# Recognition of a Rieske domain by an antibody Fv

The target was a Rieske domain-containing protein from Actinomycetota. Its site consisted mainly of loops, with neighbouring strand and helix residues.

Target sequence: MQLIPLKDVHEGKAKRVEIEGLRIAVTYINGSVYAFSDMCTHANYALSEGPIHAEDLTIECWKHGAQFCLKTGQAISLPATRPMNTYQVEVIDGDVYVHLPQEGSP

Starting Fv: VH: EVQLVESGGGLVQPGGSLRLSCAASGYTFSDYATHWVRQAPGKGLEWVGMIFNSSGSTRFNPNFKDRFTISADTSKNTAYLQMNSLRAEDTAVYYCATSNFYIDTAAYWGQGTLVTVSS VL: DIQMTQSPSSLSASVGDRVTITCKSSQSLYDSGDDKNYLAWYQQKPGKAPKLLIYWASTLESGVPSRFSGSGSGTDFTLTISSLQPEDFATYYCQQDKGKTWTFGQGTKVEIK

This is the structural model for those sequences.
């Protein structure tokens, strides 16, 4: 499912996209695109508003400082203990596409 | 016991620079944030900014972002406030405080250090 | 920025009086995700650092006497001292940490009558 043109995703910054009732953040780092849920699992704060640590491939919640791995979604630091949702993405002809889980999938 | 001790205050001329230190003990410094709050004589409290001590990420009161920077050295359990291009209105007591990840407010404060900006 | 307005700016009271201080924010401090209002109350005595009294609008900090209580939600908040004691004469500040900045109310000075 098409999310956004790659040209609209600035390197090292997250871009929020709403699709199918989901809020998805997209980032582009060193030639790779990462997509994840735009909500910190500790609290209802938008992860896209926080800093990206490109060397560590993490995103940090601006409110509480919790960090999550961009590749796996795993919580790296307190206070978060649950992973953030990540989505598989691919770039086709300069557009970012996301694979969304089907309704009723585990 | 949790302690925060500010140092580095003093008299400085307008346009000058000063670095304040906030030495922390009694808690795992790298797990916490450090805030800087100032209070001009006879006035209320004004938030300057903060740092997440481990990641180095900061947030600022927009009024100070261009002139002040905040850093932390986890090996020394110390946060710093670097103040540049100081003005008379920057005269205040500067406090550091730590926020708890579970309670988003400052439970522990230092004693404050006085900065006087005067010709 | 979220603006914080306290009232009154000062008040005079006697030991044993019930004291009420109000704080109003320009935006809601309520977060539905964790069901918290991000409002704190501090006490400050001359020459001393602020001391946290109440966080999340109504939760009493450890070691704070039970005569202090906080109430309110959204944009309107109240600090109550049920029976004023000699050590309670101080300046009180509300503070929000809902947004990306902290902001404090202008303070309320509680003086002996």
């Amino acid at each position: 499912m098409q999310l956004i043109p790659l040209k609209d995703v600035h390197e090292g910054k997250a871009k929020r996209v709403e699709i199918e009732g989901l809020r998805i953040a997209v980032t582009y780092i060193n030639g790779s695109v990462y997509a994840f849920s735009d909500m910190c699992t500790h609290a209802n704060y938008a992860l896209s508003e926080g800093p990206i640590h490109a060397e560590d491939l993490t995103i940090e919640c601006w409110k509480h400082g919790a960090q999550f791995c961009l590749k796996t979604g795993q919580a790296i630091s307190l206070p978060a203990t649950r992973p953030m949702n990540t989505y598989q993405v691919e770039v086709i002809d300069g557009d970012v596409y996301v694979h969304l889980p089907q309704e009723g999938s585990p | 016991e949790v302690q925060l001790v500010e140092s580095g205050g003093g008299l400085v001329q307008p346009g000058g620079s000063l670095r304040l230190s906030c030495a922390a003990s009694g808690y795992t410094f790298s797990d916490y944030a450090t805030h800087w709050v100032r209070q001009a004589p006879g006035k209320g409290l004004e938030w300057v900014g903060m740092i997440f001590n481990s990641s180095g990420s900061t947030r600022f009161n927009p009024n100070f972002k261009d002139r002040f920077t905040i850093s932390a050295d986890t090996s020394k359990n110390t946060a710093y406030l670097q103040m540049n291009s100081l003005r008379a209105e920057d005269t205040a007591v500067y406090y550091c405080a730590t926020s708890n990840f579970y309670i988003d407010t400052a439970a522990y404060w230092g004693q404050g250090t006085l900065v006087t900006v005067s010709s | 920025d979220i603006q914080m307005t306290q009232s009154p700016s000062s008040l005079s009271a006697s030991v044993g009086d019930r004291v009420t201080i109000t704080c109003k924010s320009s935006q809601s401090l309520y977060d539905s995700g964790d069901d918290k209002n991000y409002l704190a109350w501090y006490q400050q005595k001359p020459g001393k650092a602020p001391k946290l009294l109440i966080y999340w609008a109504s939760t009493l900090e450890s070691g704070v006497p039970s005569r202090f209580s906080g109430s309110g939600s959204g944009t309107d908040f109240t600090l109550t001292i049920s029976s004023l004691q000699p050590e309670d004469f101080a300046t009180y500040y509300c503070q929000q940490d809902k947004g990306k900045t902290w902001t404090f109310g202008q303070g309320t000075k509680v003086e002996i009558k």

Binder residues are marked VH or VL and numbered sequentially along each chain. All structures and binding outcomes here came from computation, not experiment. Each variant was made from the running best, initially the starting Fv.

## 1. VH S57M/VL D31R

VH S57M/VL D31R was predicted to make the Fv bind worse. VH S57, in CDR-H2, had hydrogen-bonded to target E60, while VL D31, in CDR-L1, had grazed target A43, N44 and Y45. The variant could not be placed confidently. Methionine lacks serine's hydroxyl, a plausible cost, although the arginine may also have contributed.

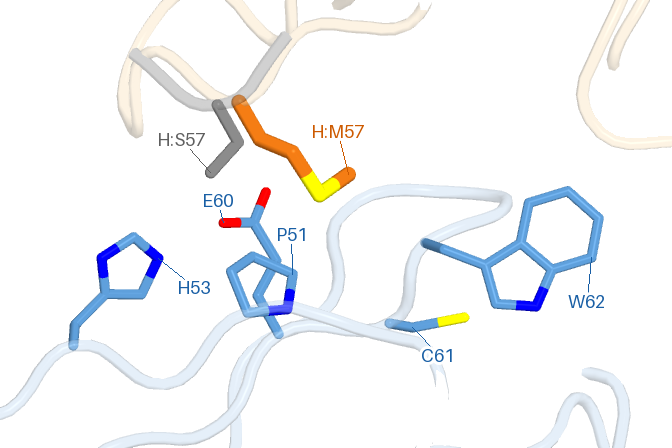
VH S57M near target H53, E60 and W62, with the old side chain gray, the new one orange and target residues blue. In every panel, a dashed line is a polar contact in that particular model; the discussion ignores those that don't recur across predictions.

## 2. VH D104P/VL D31F

The VH D104P/VL D31F change decreased predicted affinity. VH D104, in CDR-H3, had formed a salt bridge with target K63 and both packed against and hydrogen-bonded to target H64. No reliable pose emerged. Proline may have distorted the loop, but its effect could not be separated from that of the new phenylalanine.

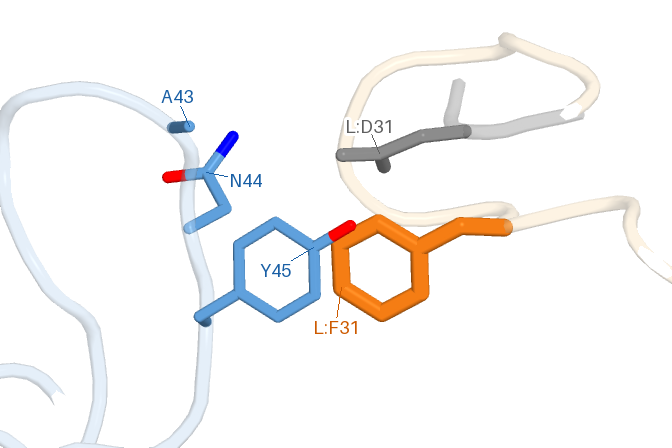
VL D31F beside target A43, N44 and Y45.

## 3. VH S55K/VL D34W

In the VH S55K/VL D34W variant, the modelled interaction was weakened. VH S55 had also hydrogen-bonded to target E60, and VL D34 had brushed target A43. Lysine complements glutamate in charge but may have been too long here, and tryptophan added considerable bulk. With the pose uncertain, neither explanation could be checked.

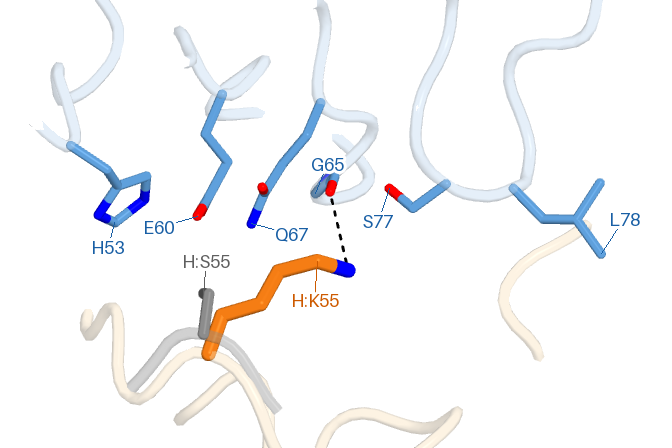
VH S55K near target H53, E60 and Q67.

## 4. VL D97E/K100R

Comparing VL D97E/K100R with the running best, the predicted advantage lay with the running best. In CDR-L3, VL D97 had held target K63 through a salt bridge and a backbone hydrogen bond. VL K100 had packed on target W62 and hydrogen-bonded to the backbone of target E49. Both charges were conserved, yet no dependable pose resulted, suggesting that length or shape mattered.

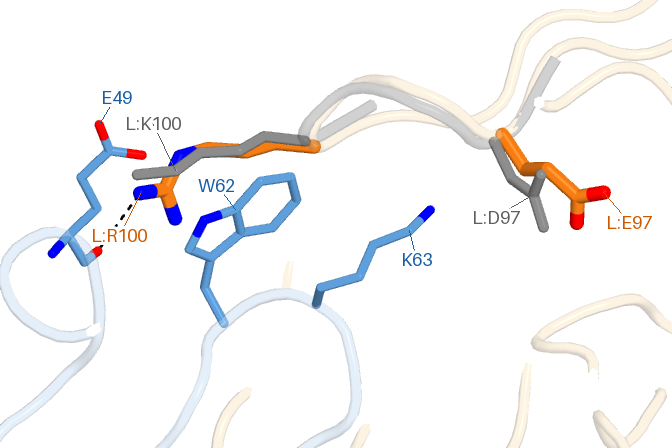
VL D97E/K100R with target E49, W62 and K63.

## 5. VH F52Q/VL G99S/T101A

There was reason to expect that VH F52Q/VL G99S/T101A left binding about the same. VH F52 had packed against target W62, H64 and G65, whereas glutamine kept only G65. VL S99 skimmed target W62 as glycine had, and VL position 101 made no steady contact in either form. The contacts did not explain why the lost packing cost so little.

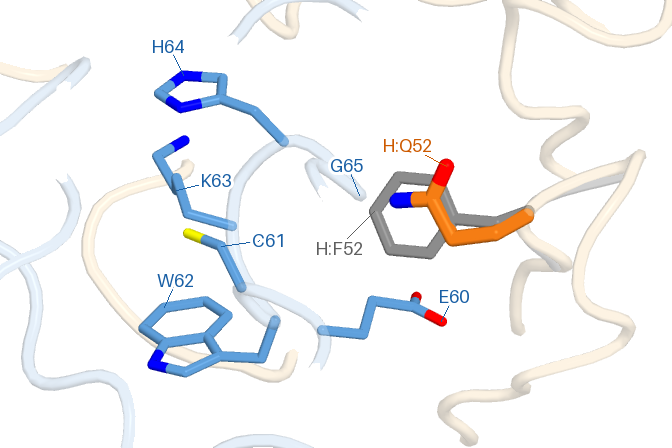
VH F52Q near target W62, H64 and G65.

## 6. VH D104P/VL D97L/G99L

VH D104P/VL D97L/G99L was predicted to make the Fv bind far worse. It removed both aspartates that had paired with target K63 and put leucine where glycine had lain beside target W62. No trustworthy pose was found. Lost charge pairing, loop strain and crowding were all possible causes.

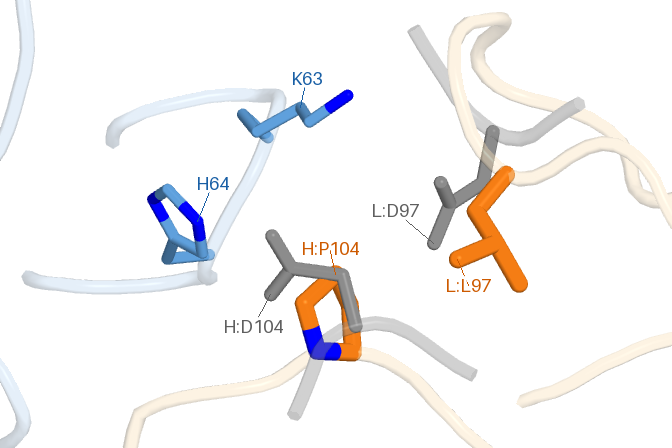
VH D104P/VL D97L with target K63 and H64.

## 7. VH F101Y/VL G33D/K100E

The VH F101Y/VL G33D/K100E change sharply decreased predicted affinity. VH F101 had packed on target L78, and VL G33 had lightly touched target N44. The variant had no convincing pose. Reversing the charge of VL K100 would remove its hydrogen-bond donor and put an acid near target E49, a likely penalty, though it was not tested alone.

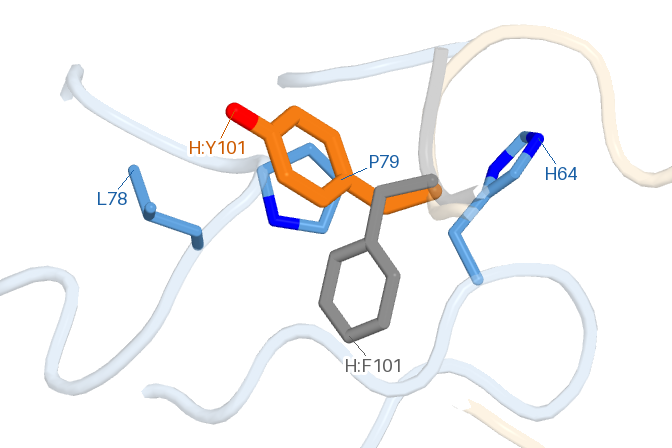
VH F101Y near target H64, L78 and P79, with the variant laid onto the earlier design's pose.

## 8. VH F52L/S55V

In the VH F52L/S55V variant, the modelled interaction was greatly weakened. Leucine replaced the ring lying against target W62, H64 and G65, and valine removed a hydroxyl bonded to target E60. The pose was unresolved. Since glutamine had been tolerated at VH 52, the lost hydroxyl was the likelier cause, although branched leucine might also have fitted poorly.

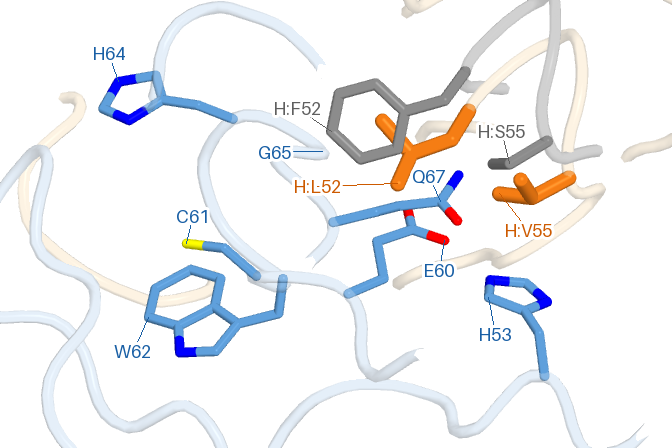
VH F52L/S55V near target E60, W62, H64 and G65.

## 9. VH R59Y/F101G

VH R59Y/F101G against the running best was roughly a tie in predicted binding. Tyrosine kept VH R59's packing on target W62 but lost its hydrogen bond to that residue's backbone. Glycine gave up the packing on target L78 and only grazed target H64 and P79. Meanwhile VH Y102 came to rest on P79, perhaps compensating. The starting Fv remained the running best.

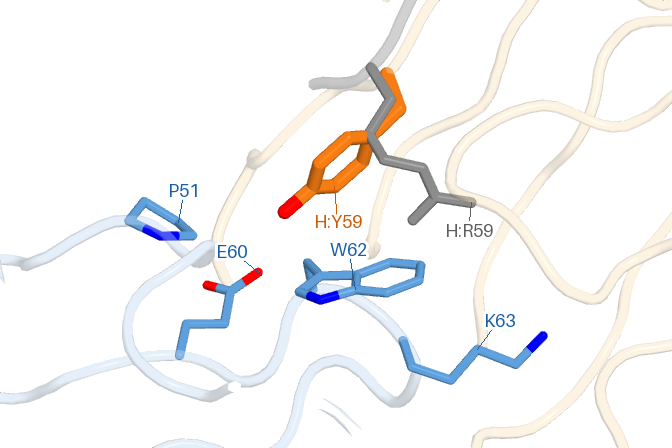
VH R59Y near target E60, W62 and K63.

## 10. VH A107Q/VL D34E/G99S

There was reason to expect that VH A107Q/VL D34E/G99S made binding stronger. Where VL D34 had only brushed target A43, the longer glutamate packed against target H42 and A43. VH position 107 still lacked steady contact, and VL position 99 still skimmed target W62. The added reach was the most visible explanation, though it was not isolated. This variant became the running best.

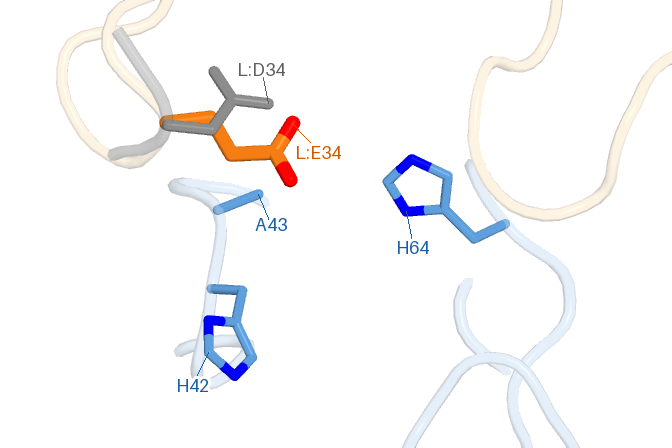
VL D34E beside target H42, A43 and H64.

## 11. VH Y102F/VL S99K

VH Y102F/VL S99K was predicted to make the Fv bind worse. VH Y102 had made only glancing contact with target H64, as had VL S99 with target W62. The variant removed both hydroxyls, added a long cationic side chain and could not be placed reliably. Such faint starting contacts did not explain the decline.

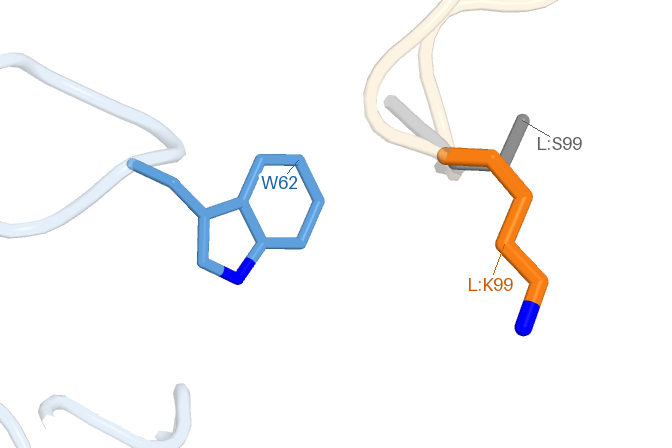
VL S99K beside target W62.

## 12. VH F101I/VL D31Y

The VH F101I/VL D31Y change increased predicted affinity. Isoleucine preserved the packing that VH F101 made on target L78 and P79 in the running best. VL D31 had hydrogen-bonded to the backbone of target N44; tyrosine bonded to the backbone of A43, N44 and Y45 and packed on Y45. Elsewhere, VH Y102 packed on target P79, and VL G33 and Y38 gained hydrogen bonds to target N44 and Y45, respectively.

Arginine and phenylalanine at VL 31 had appeared in losing pairs, so a ring bearing a hydroxyl may have been what suited this loop. Both mutations were carried forward.

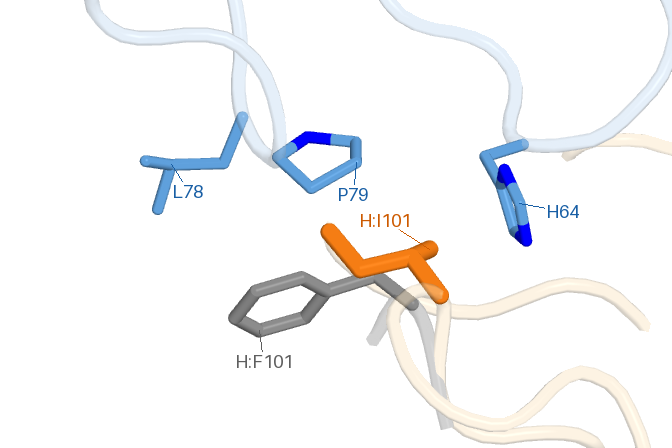
VH F101I near target H64, L78 and P79.

## 13. VH S54R/D104T

In the VH S54R/D104T variant, the modelled interaction was greatly strengthened. VH S54 had made no steady contact, and arginine just reached target S77. Threonine surrendered VH D104's packing and salt bridge with target K63, only grazing K63 and H64. VL E34 gained a hydrogen bond to target Y45, while the recent bonds from VL G33 and Y38 disappeared.

These contacts did not account for so large a gain. They did suggest that the salt bridge was dispensable, and that lost charge alone was a poor explanation for the D104P results. This variant became the running best.

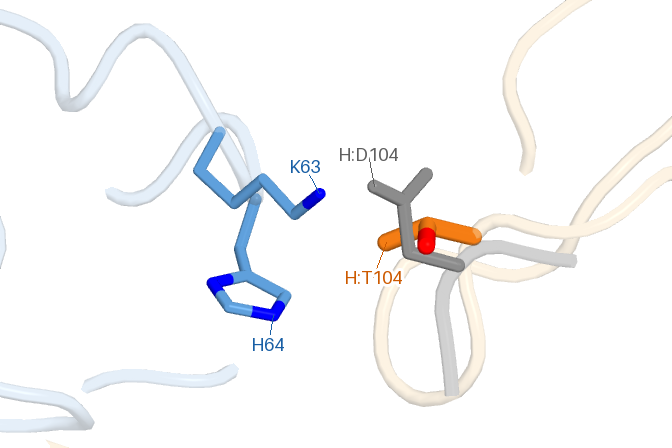
VH D104T beside target K63 and H64.

## 14. VH Y102L/VL G33I

Comparing VH Y102L/VL G33I with the running best, predicted binding favored the running best. Leucine packed on target P79, as tyrosine had. Isoleucine packed on target N44, where glycine had skimmed A43 and N44, but VL Y31 lost its hydrogen bond to the N44 backbone. The added bulk may have disturbed CDR-L1, or leucine may have replaced the ring imperfectly.

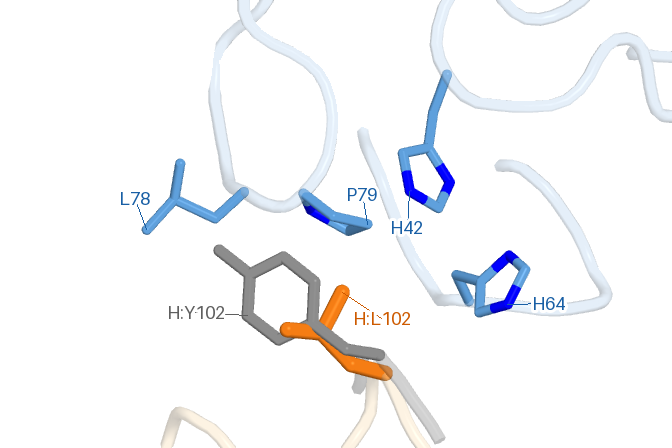
VH Y102L near target H64, L78 and P79.

## 15. VH R59Y/VL S99Y

There was reason to expect that VH R59Y/VL S99Y made binding neither stronger nor weaker. Tyrosine at VH 59 again kept the packing on target W62 without the backbone hydrogen bond, suggesting that this bond was not essential. VL Y99 touched W62 as lightly as serine had. The running best was retained.

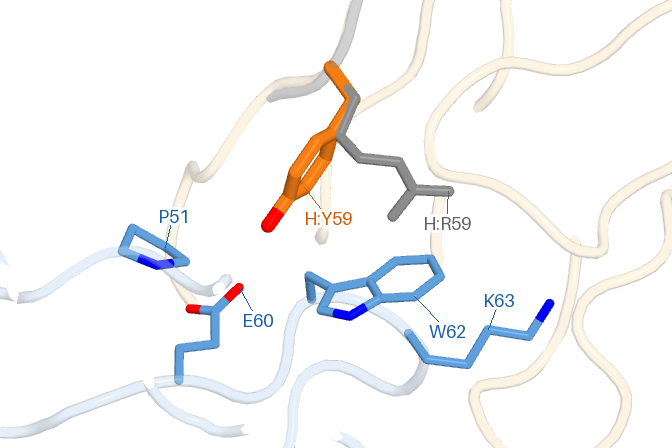
VH R59Y near target P51, E60 and W62.

## What the target wanted from a binder

The best design, variant 13, carried VH S54R/F101I/D104T/A107Q and VL D31Y/D34E/G99S. It had a confidently modelled interface and was predicted to bind far better than the starting Fv.

Final Fv: VH: EVQLVESGGGLVQPGGSLRLSCAASGYTFSDYATHWVRQAPGKGLEWVGMIFNRSGSTRFNPNFKDRFTISADTSKNTAYLQMNSLRAEDTAVYYCATSNIYITTAQYWGQGTLVTVSS VL: DIQMTQSPSSLSASVGDRVTITCKSSQSLYYSGEDKNYLAWYQQKPGKAPKLLIYWASTLESGVPSRFSGSGSGTDFTLTISSLQPEDFATYYCQQDKSKTWTFGQGTKVEIK

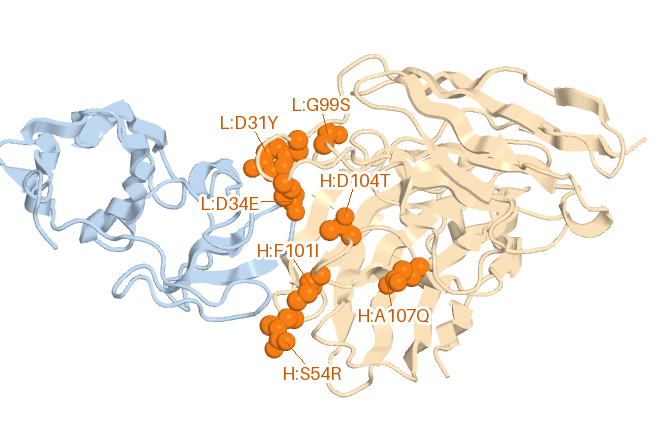
The whole final complex, with the target pale blue, the binder pale orange and side chains that differ from the start as orange spheres.

The predictions favored small hydroxyl side chains at VH 55 and 57 facing target E60, with VH S57 also bonding to target H53. Target W62 was covered by VH F52, VH R59 and VL K100, although glutamine at VH 52 and tyrosine at VH 59 were tolerated. Target L78 and P79 suited hydrophobic packing, supplied by VH I101 and Y102.

Along target A43 to Y45, the models favored side chains combining reach with hydrogen bonding, namely VL Y31 and E34. Target K63 was held by VL Y38 and a backbone hydrogen bond from VL D97, with no need for an acid at VH 104. The largest predicted gain came from arginine at VH 54 together with threonine at VH 104.

Because mutations were always combined, the cautions remain inferences. The predictions favored keeping the VH 55 and 57 serines, VH Y102, VL D97 and VL K100, and avoiding proline at VH 104, larger residues at VL 33, and leucine or lysine at VL 99.